Notes on a 64-residue minibinder against a HemS/ChuX domain protein

Target, the haemin-degrading HemS/ChuX domain-containing protein from Halomonas: MGTRDTPAFTQSMPRLKRPLPEAPNLASEWGAMRDVHQFFALLQRHQLERIEANQLMEGRYTRALPVNALETVLQQASQRALPLMLFVASPGCVQIRTGDLPAPQRARGWLNLFGEQFTLHLDDTAIDQVWQVSKPNRDGGVTSIEAFDAEGSLVLQLYAERQEGVLKDASGGNYWTS

Starting binder: MSDYESKIQEYTLTLNDEKDLFKVMDFVEELKRFFRKRGRNVKVNIDTRKEGGKIIVDLKIEIQ

Here is the predicted structure of the unmutated complex.
Amino acid sequence: MGTRDTPAFTQSMPRLKRPLPEAPNLASEWGAMRDVHQFFALLQRHQLERIEANQLMEGRYTRALPVNALETVLQQASQRALPLMLFVASPGCVQIRTGDLPAPQRARGWLNLFGEQFTLHLDDTAIDQVWQVSKPNRDGGVTSIEAFDAEGSLVLQLYAERQEGVLKDASGGNYWTS
Amino acid sequence: MSDYESKIQEYTLTLNDEKDLFKVMDFVEELKRFFRKRGRNVKVNIDTRKEGGKIIVDLKIEIQ
């Protein structure tokens, strides 16, 4: 008489090469920031990478998103003419684009934006994590969507240029929590 | 006869308010970190001015 065991397929996926560091008081320090220099000082003081700070603040100031959220945000923003700010860094180029972005076009795993003076070819299979990140500042809060590669490097940041025109995730929640 | 190319990229951004400067400055600082990990320096010049209720930002980015 045999017992049926279903093997547990667990994916142990450390996103960085080390365990998450301890960072006491990180949440209170994050909530008290008033400008970008205080954010980078906070990272340096705790010896944190940006992705690690996002992981530590999950549920407080950050929320993990599925990787396909990038395509969804870009598609909805284009459909609604919602202007965005897009920042991309790669070894070969820097791209900064503001305003109405073209609708994304999917080809063989690549997410493509073709504009008049703007072309982005994004291999989003190289994107490992996507985060919604809220930071306070002197004039209110700023919410971004941040994409990281498998080595934990930030490769793309998105912002809504205006706070109107709310974009929704699959559950009806807002990508921009203001 | 190999030359290593320094790349200069220039952007002019029109921002609606001062919290958008936070977004630009966050990227500039992260860009410096991104390339420093890869053995390259980044020099950035940033000029801002107000024009018609908007903020104009001129960025000159040099990756060395």

The site on the target is a greasy patch of strand residues with a charged rim. M85, F87, V88, A89, V94, I96 and Y159 supply most of the patch, and P91 and G92 sit in a loop beside it. Around the rim are acids such as D35, E49 and D139, and the bases R50 and K135. The starting binder covers this with two elements. Its first strand runs Q9, Y11 and L13 along the target's V94 and I96. Its first helix lays F27, L31, F34 and F35 over the patch, while K23, D26, E30, R33 and R38 make polar contacts.

Structures and binding changes alike are a computational model's predictions; nobody has observed them in an experiment. Each variant below is compared with the best design so far, which at first is the starting binder.

Variant 1. The mutations are Y11->T on the first strand and K23->R on the first helix. Y11 hydrogen-bonds to the backbone of the target's V94 and packs against I96. K23 lies against M85, V142 and Y159 and hydrogen-bonds to the backbone of A160. With Y11->T and K23->R on the binder, predicted affinity is greatly decreased relative to the best design so far, which stays unchanged. T11 now only grazes I96. R23 keeps M85, Y159 and the A160 bond but loses V142. Threonine is much smaller than tyrosine and has no ring, so lost strand contact is a likely cause, though the pair can't be separated.

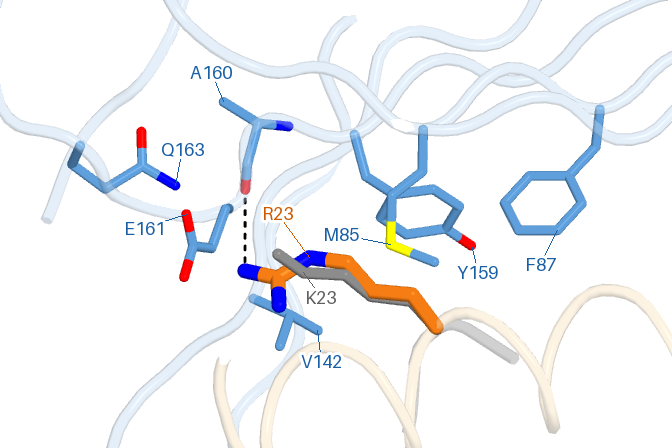
K23->R on the binder, with the old side chain in gray, the new one in orange and the target's residues, including M85, V142, Y159 and A160, in blue. The close-ups each come from a single predicted structure, whose polar contacts are dashed; the text counts only contacts that most of the models share.

Variant 2. The mutation is R38->H, toward the end of the first helix. R38 hydrogen-bonds to the target's S153. Binding to the target under R38->H is predicted to be severely impaired, so R38 stays. H38 loses S153 and makes only slight contact with P91. Histidine is shorter than arginine and mostly uncharged at neutral pH, so it probably can't replace arginine's reach and charge here.

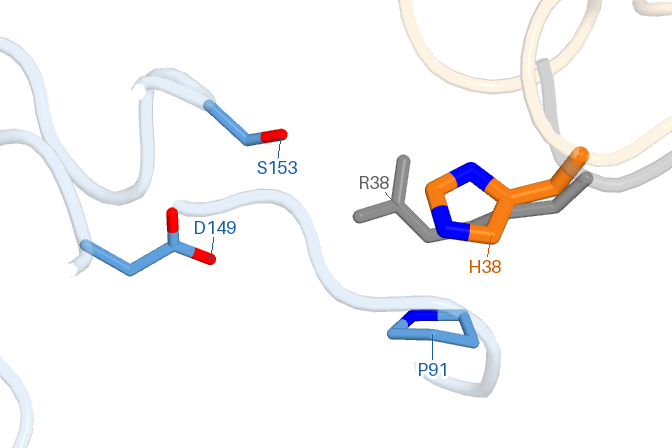
R38->H on the binder, with the target's P91, D149 and S153.

Variant 3. The mutations are F22->Y on the first helix and I61->V on the third strand. F22 packs against the target's D35, V36, K135 and N137, at the edge of the site. I61 makes only light contact with V94 and I96. The variant's predicted grip on the target is about as tight as before, and neither mutation is carried forward. Y22 keeps D35 and N137, gives up V36 and K135, and hydrogen-bonds to R138. V61 still brushes V94. Elsewhere, Y11 now packs on V94 and R40 hydrogen-bonds to the backbone of P91. Tyrosine keeps the ring and adds a polar hydroxyl, so an even trade at this mixed edge is plausible.

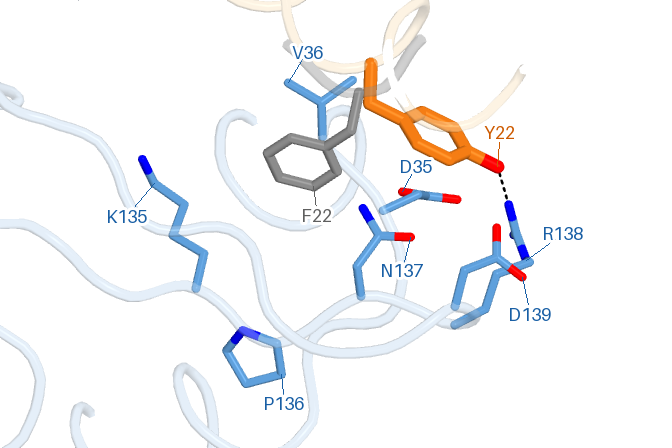
F22->Y on the binder, with the target's D35, V36, K135, N137 and R138 among the residues drawn.

Variant 4. The mutations are D20->V and E30->I, both on the first helix. D20 makes slight contact with the target's M85. E30 packs on R50 and L154 and forms a salt bridge with R50. Together, D20->V and E30->I are predicted to leave the binder's hold on the target far looser than in the best design so far, which stands. The model doesn't settle on a trustworthy placement for this variant, so there are no new contacts to interpret. Both mutations swap an acid for a greasy, branched side chain, but which one does the damage, and how, remains open.

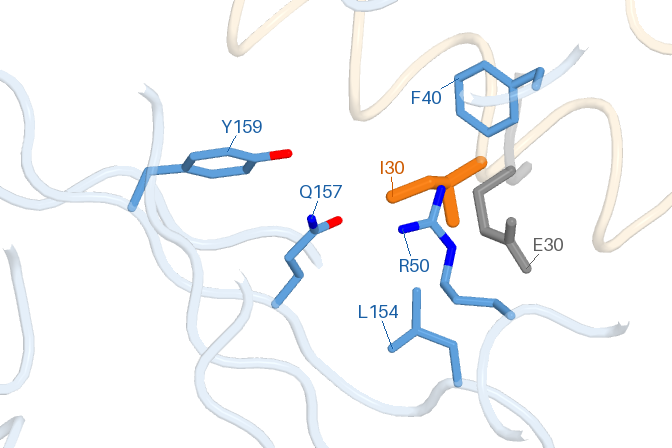
E30->I on the binder, with the target's F40, R50, L154, Q157 and Y159.

Variant 5. The mutations are L13->V on the first strand and F27->L on the first helix. L13 packs on the target's I96. F27 sits over the greasy patch, touching F87, V88, V94 and I96. With L13->V and F27->L, predicted affinity is greatly decreased relative to the best design so far, and neither is kept. V13 moves to T98, while L27 holds only F87 and I96. Nearby, D26 loses its packing on F40 and its salt bridge with K135. Leucine lacks phenylalanine's broad ring and probably covers less of the patch, but L13->V may share the blame.

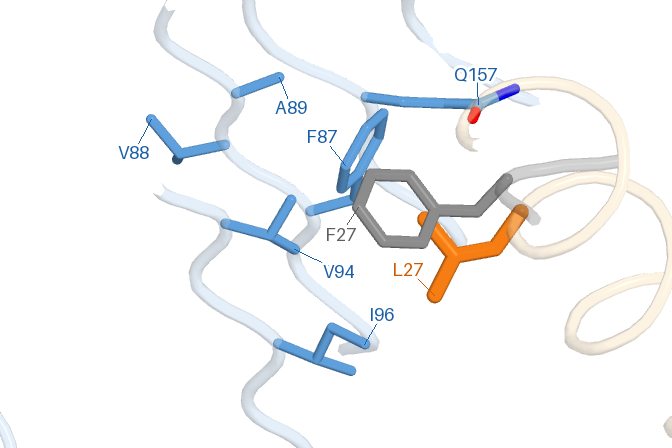
F27->L on the binder, with the target's F87, V88, A89, V94, I96 and Q157.

Variant 6. The mutations are Q9->E on the first strand and F22->Y on the first helix, the latter now without I61->V. Q9 packs on the target's V94, and F22 has the contacts described in variant 3. Binding to the target under Q9->E and F22->Y is predicted to be improved, and both are carried forward. E9 only skims V94. Y22 touches D35, V36, N137 and V142, and K23 now also reaches F87. These contacts don't plainly explain the gain. F22->Y came out level beside I61->V, which hints that E9 matters, but no variant tests E9 alone.

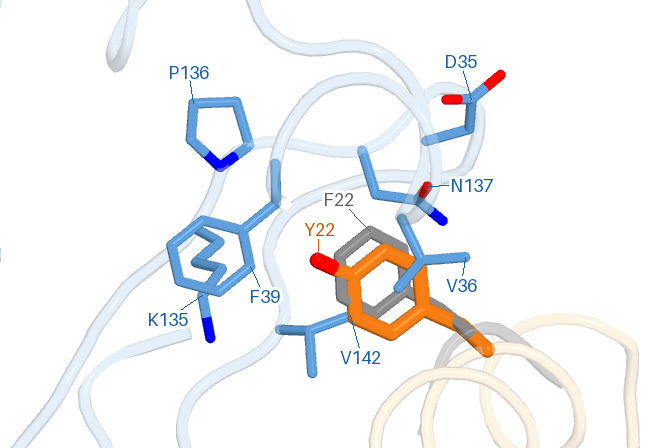
F22->Y on the binder, with the target's D35, V36, N137 and V142 among the residues drawn.

Variant 7. The mutations are K23->I and D26->I, neighbors on the first helix. K23 packs on the target's M85, F87, V142 and Y159 and hydrogen-bonds to the backbone of A160. D26 packs on V36 and F40, pairs with R50 and K135, and hydrogen-bonds to Q157. The variant's grip on the target is predicted to be looser than before, so both original residues stay. The binder shifts on the target: I23 keeps M85 and Y159, and I26 touches V36 and Y159. Isoleucine can't form salt bridges or side-chain hydrogen bonds, so the lost polar contacts are a likely cause, without showing which position matters more.

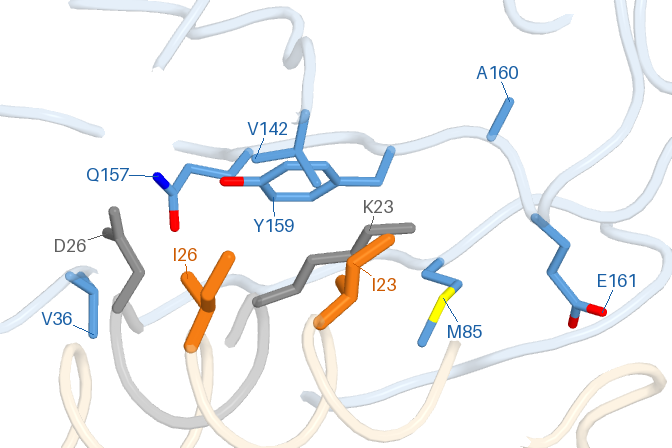
K23->I and D26->I on the binder, with the target's V36, M85, V142, Q157, Y159, A160 and E161.

Variant 8. The mutations are L13->M and F27->Y. L13 packs on the target's I96, and F27 now covers F87, V88, A89, V94 and I96. L13->M and F27->Y are predicted to leave the binder's hold on the target looser than in the best design so far, and neither is adopted. M13 barely reaches I96. Y27 loses A89, keeps the rest, and hydrogen-bonds to the backbone of V88. A hydroxyl placed against a greasy patch may cost more than that bond returns, though the change at L13 clouds the reading.

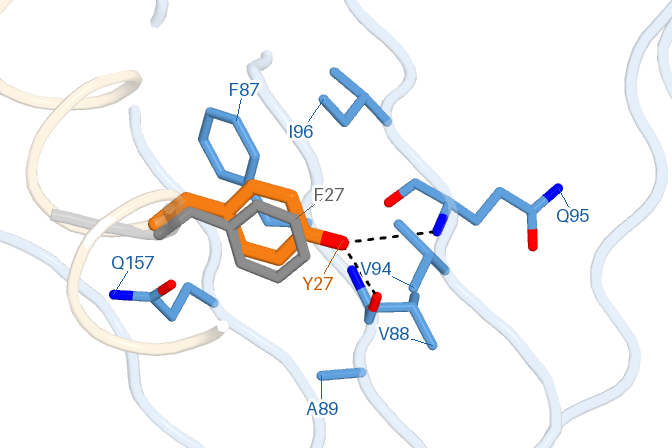
F27->Y on the binder, with the target's F87, V88, A89, V94, Q95, I96 and Q157.

Variant 9. The mutation is L31->Q on the first helix, where L31 packs on the target's V94. With L31->Q, predicted affinity roughly matches that of the best design so far, and L31 is retained. Q31 lies loosely near A89 and V94. F27 loses V88 and A89, while Y11 gains V94 and R33 gains L43. Glutamine is more polar than leucine, and these small gains may offset what it gives up.

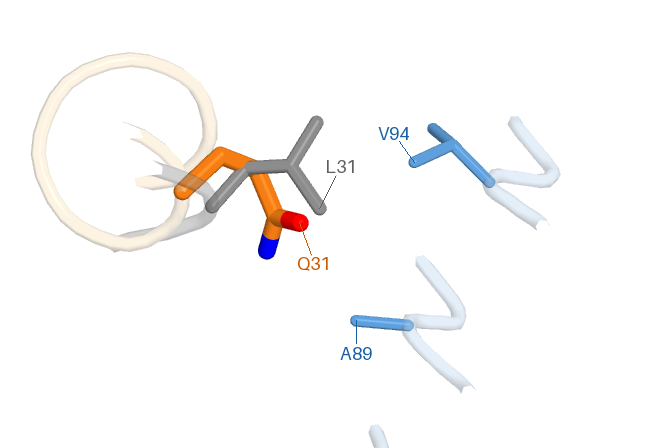
L31->Q on the binder, with the target's A89 and V94.

Variant 10. The mutation is K7->F at the start of the first strand, where K7 has no steady contact with the target. Binding to the target under K7->F is predicted to be improved, and F7 is carried forward. F7 packs on G92, C93 and V94. Y4 also settles on P91, and Y11 hydrogen-bonds to the backbone of I96. A large greasy ring probably suits this stretch better than a charged chain that touches nothing.

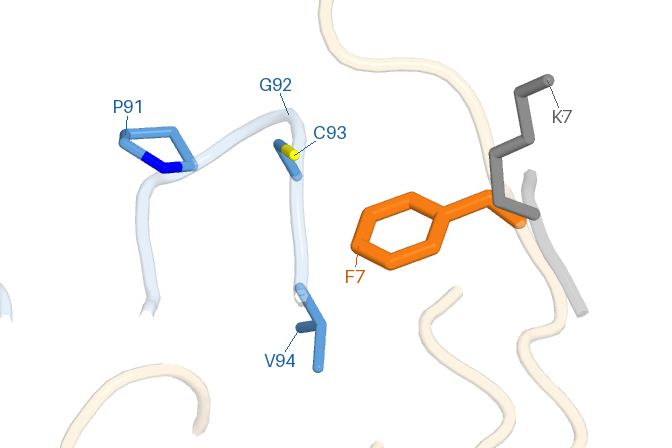
K7->F on the binder, with the target's P91, G92, C93 and V94.

Variant 11. The mutation is K23->I, this time alone. K23 still packs on the target's M85, F87, V142 and Y159 and bonds to the backbone of A160. The variant's grip on the target is predicted to be far looser than before, and K23 stays. I23 keeps all four packing contacts but loses the A160 bond, and K19 loses its bond to the backbone of G141. Since the packing survives, the loss of lysine's charge and hydrogen bonding is the likelier reason.

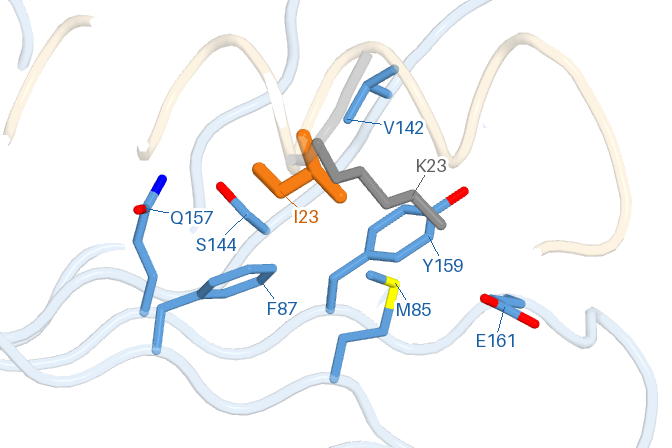
K23->I on the binder, with the target's M85, F87, V142, S144, Q157, Y159 and E161.

Variant 12. The mutations are K23->I and D26->K. K23 has the contacts just described. D26 packs on the target's V36 and F40, pairs with R50 and K135, and hydrogen-bonds to Q157. K23->I and D26->K are predicted to leave the binder's hold on the target far looser than in the best design so far, which is unchanged. The binder shifts, K26 keeps only V36, and F27 loses V88 and A89. A lysine near two target bases probably invites repulsion, but K23->I alone already scores this poorly, so the share due to K26 is unknown.

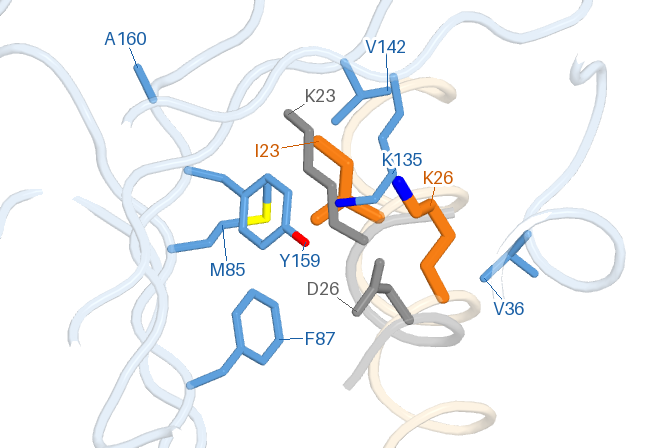
K23->I and D26->K on the binder, with the target's V36, M85, F87, K135, V142, Y159 and A160.

Variant 13. The mutations are Y11->F on the first strand and K19->E on the first helix. Y11 hydrogen-bonds to the backbones of the target's V94 and I96 and packs on Q95 and I96. K19 packs on D139 and bonds to the backbone of G141. With Y11->F and K19->E, predicted affinity is increased relative to the best design so far, and both are carried forward. F11 packs on V94, Q95 and I96. E19 hydrogen-bonds to N137, despite lying near the like-charged D139, and E9 now bonds to the backbone of V94. K23 loses V142 and A160. Phenylalanine keeps the ring without the hydroxyl, which plausibly suits the greasy strand, but the gain can't be divided between the two.

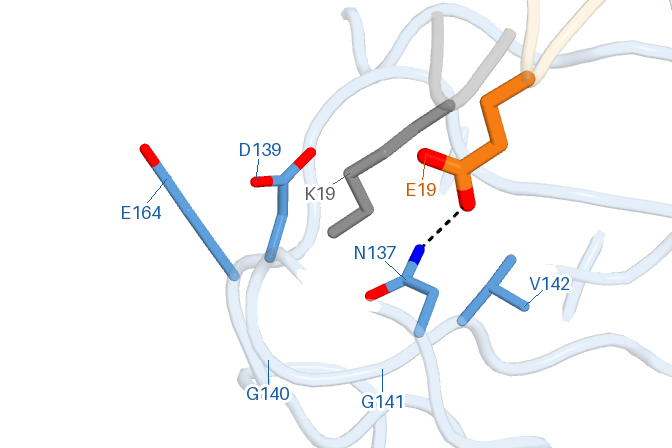
K19->E on the binder, with the target's N137, D139, G140, G141, V142 and E164.

Variant 14. The mutation is Y22->H on the first helix, where Y22 packs on the target's D35, V36 and H37. Binding to the target under Y22->H is predicted to be about the same, and Y22 is kept. H22 hydrogen-bonds to D35 and packs on D35 and H37, losing V36. Histidine is also a flat ring with polar character, which may be why this edge tolerates it.

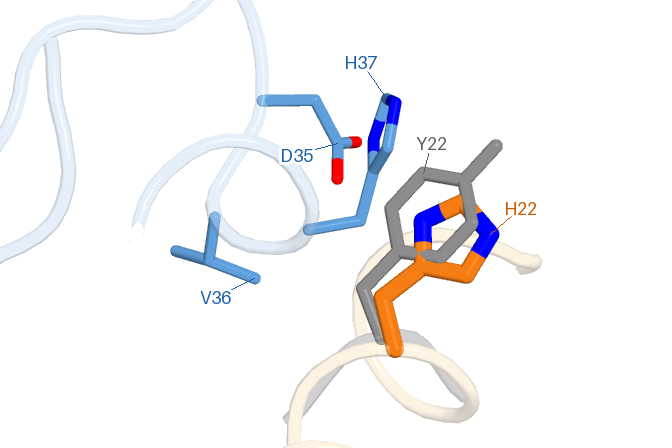
Y22->H on the binder, with the target's D35, V36 and H37.

Variant 15. The mutation is E30->A on the first helix. E30 packs on the target's R50 and L154 and pairs with R50. The variant's predicted grip on the target is neither clearly tighter nor looser than before, and E30 remains. A30 has only slight contact with R50 and L154. D26 still pairs with R50, which may soften the loss of one acid.

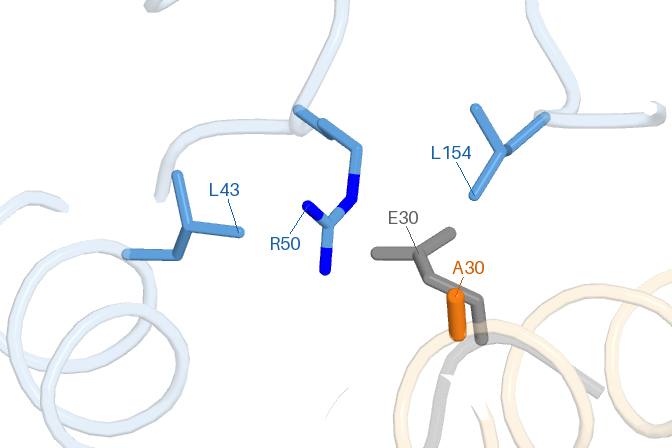
E30->A on the binder, with the target's L43, R50 and L154.

The overall best is variant 13, which carries K7->F, Q9->E, Y11->F, K19->E and F22->Y. It is predicted to bind far better than the starting binder, with a confidently modelled interface.

Best design: MSDYESFIEEFTLTLNDEEDLYKVMDFVEELKRFFRKRGRNVKVNIDTRKEGGKIIVDLKIEIQ

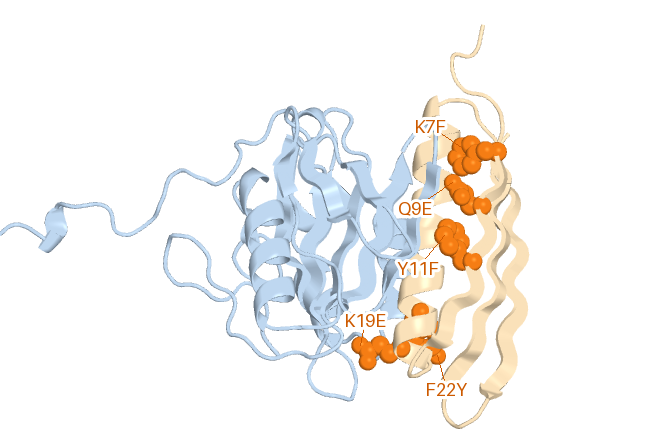
The whole final complex, with the target in pale blue, the binder in pale orange and the side chains that differ from the start as orange spheres.

What this target wants from a binder, as far as the predictions favor it, is a greasy first strand and a helix that mixes rings with well-placed charges. On the strand, position 7 favors a large aromatic side chain against the target's G92, C93 and V94, the clearest single gain here. Position 11 also seems to want a ring: phenylalanine appears in a better design and threonine in a much worse one, though each came with a partner. Glutamate at position 9 belongs to the best design but is untested alone.

On the helix, keep K23. Isoleucine there is costly by itself, even with its packing intact. The A160 bond can't be the whole story, since the best design lacks it. Keep R38 too, which in the best design pairs with the target's D149 and E151 and bonds to S153. F27 and L13 are best left alone, although they were only changed together. D26 faces the target's R50, so an acid is the sensible choice, but its replacements always came alongside K23->I.

Other positions look forgiving. Position 22 accepts phenylalanine, tyrosine or histidine, L31 tolerates glutamine, and E30 can shrink to alanine. Avoid trimming the rings over the greasy patch, and avoid trading K23 or R38 for side chains that lose their charge and reach.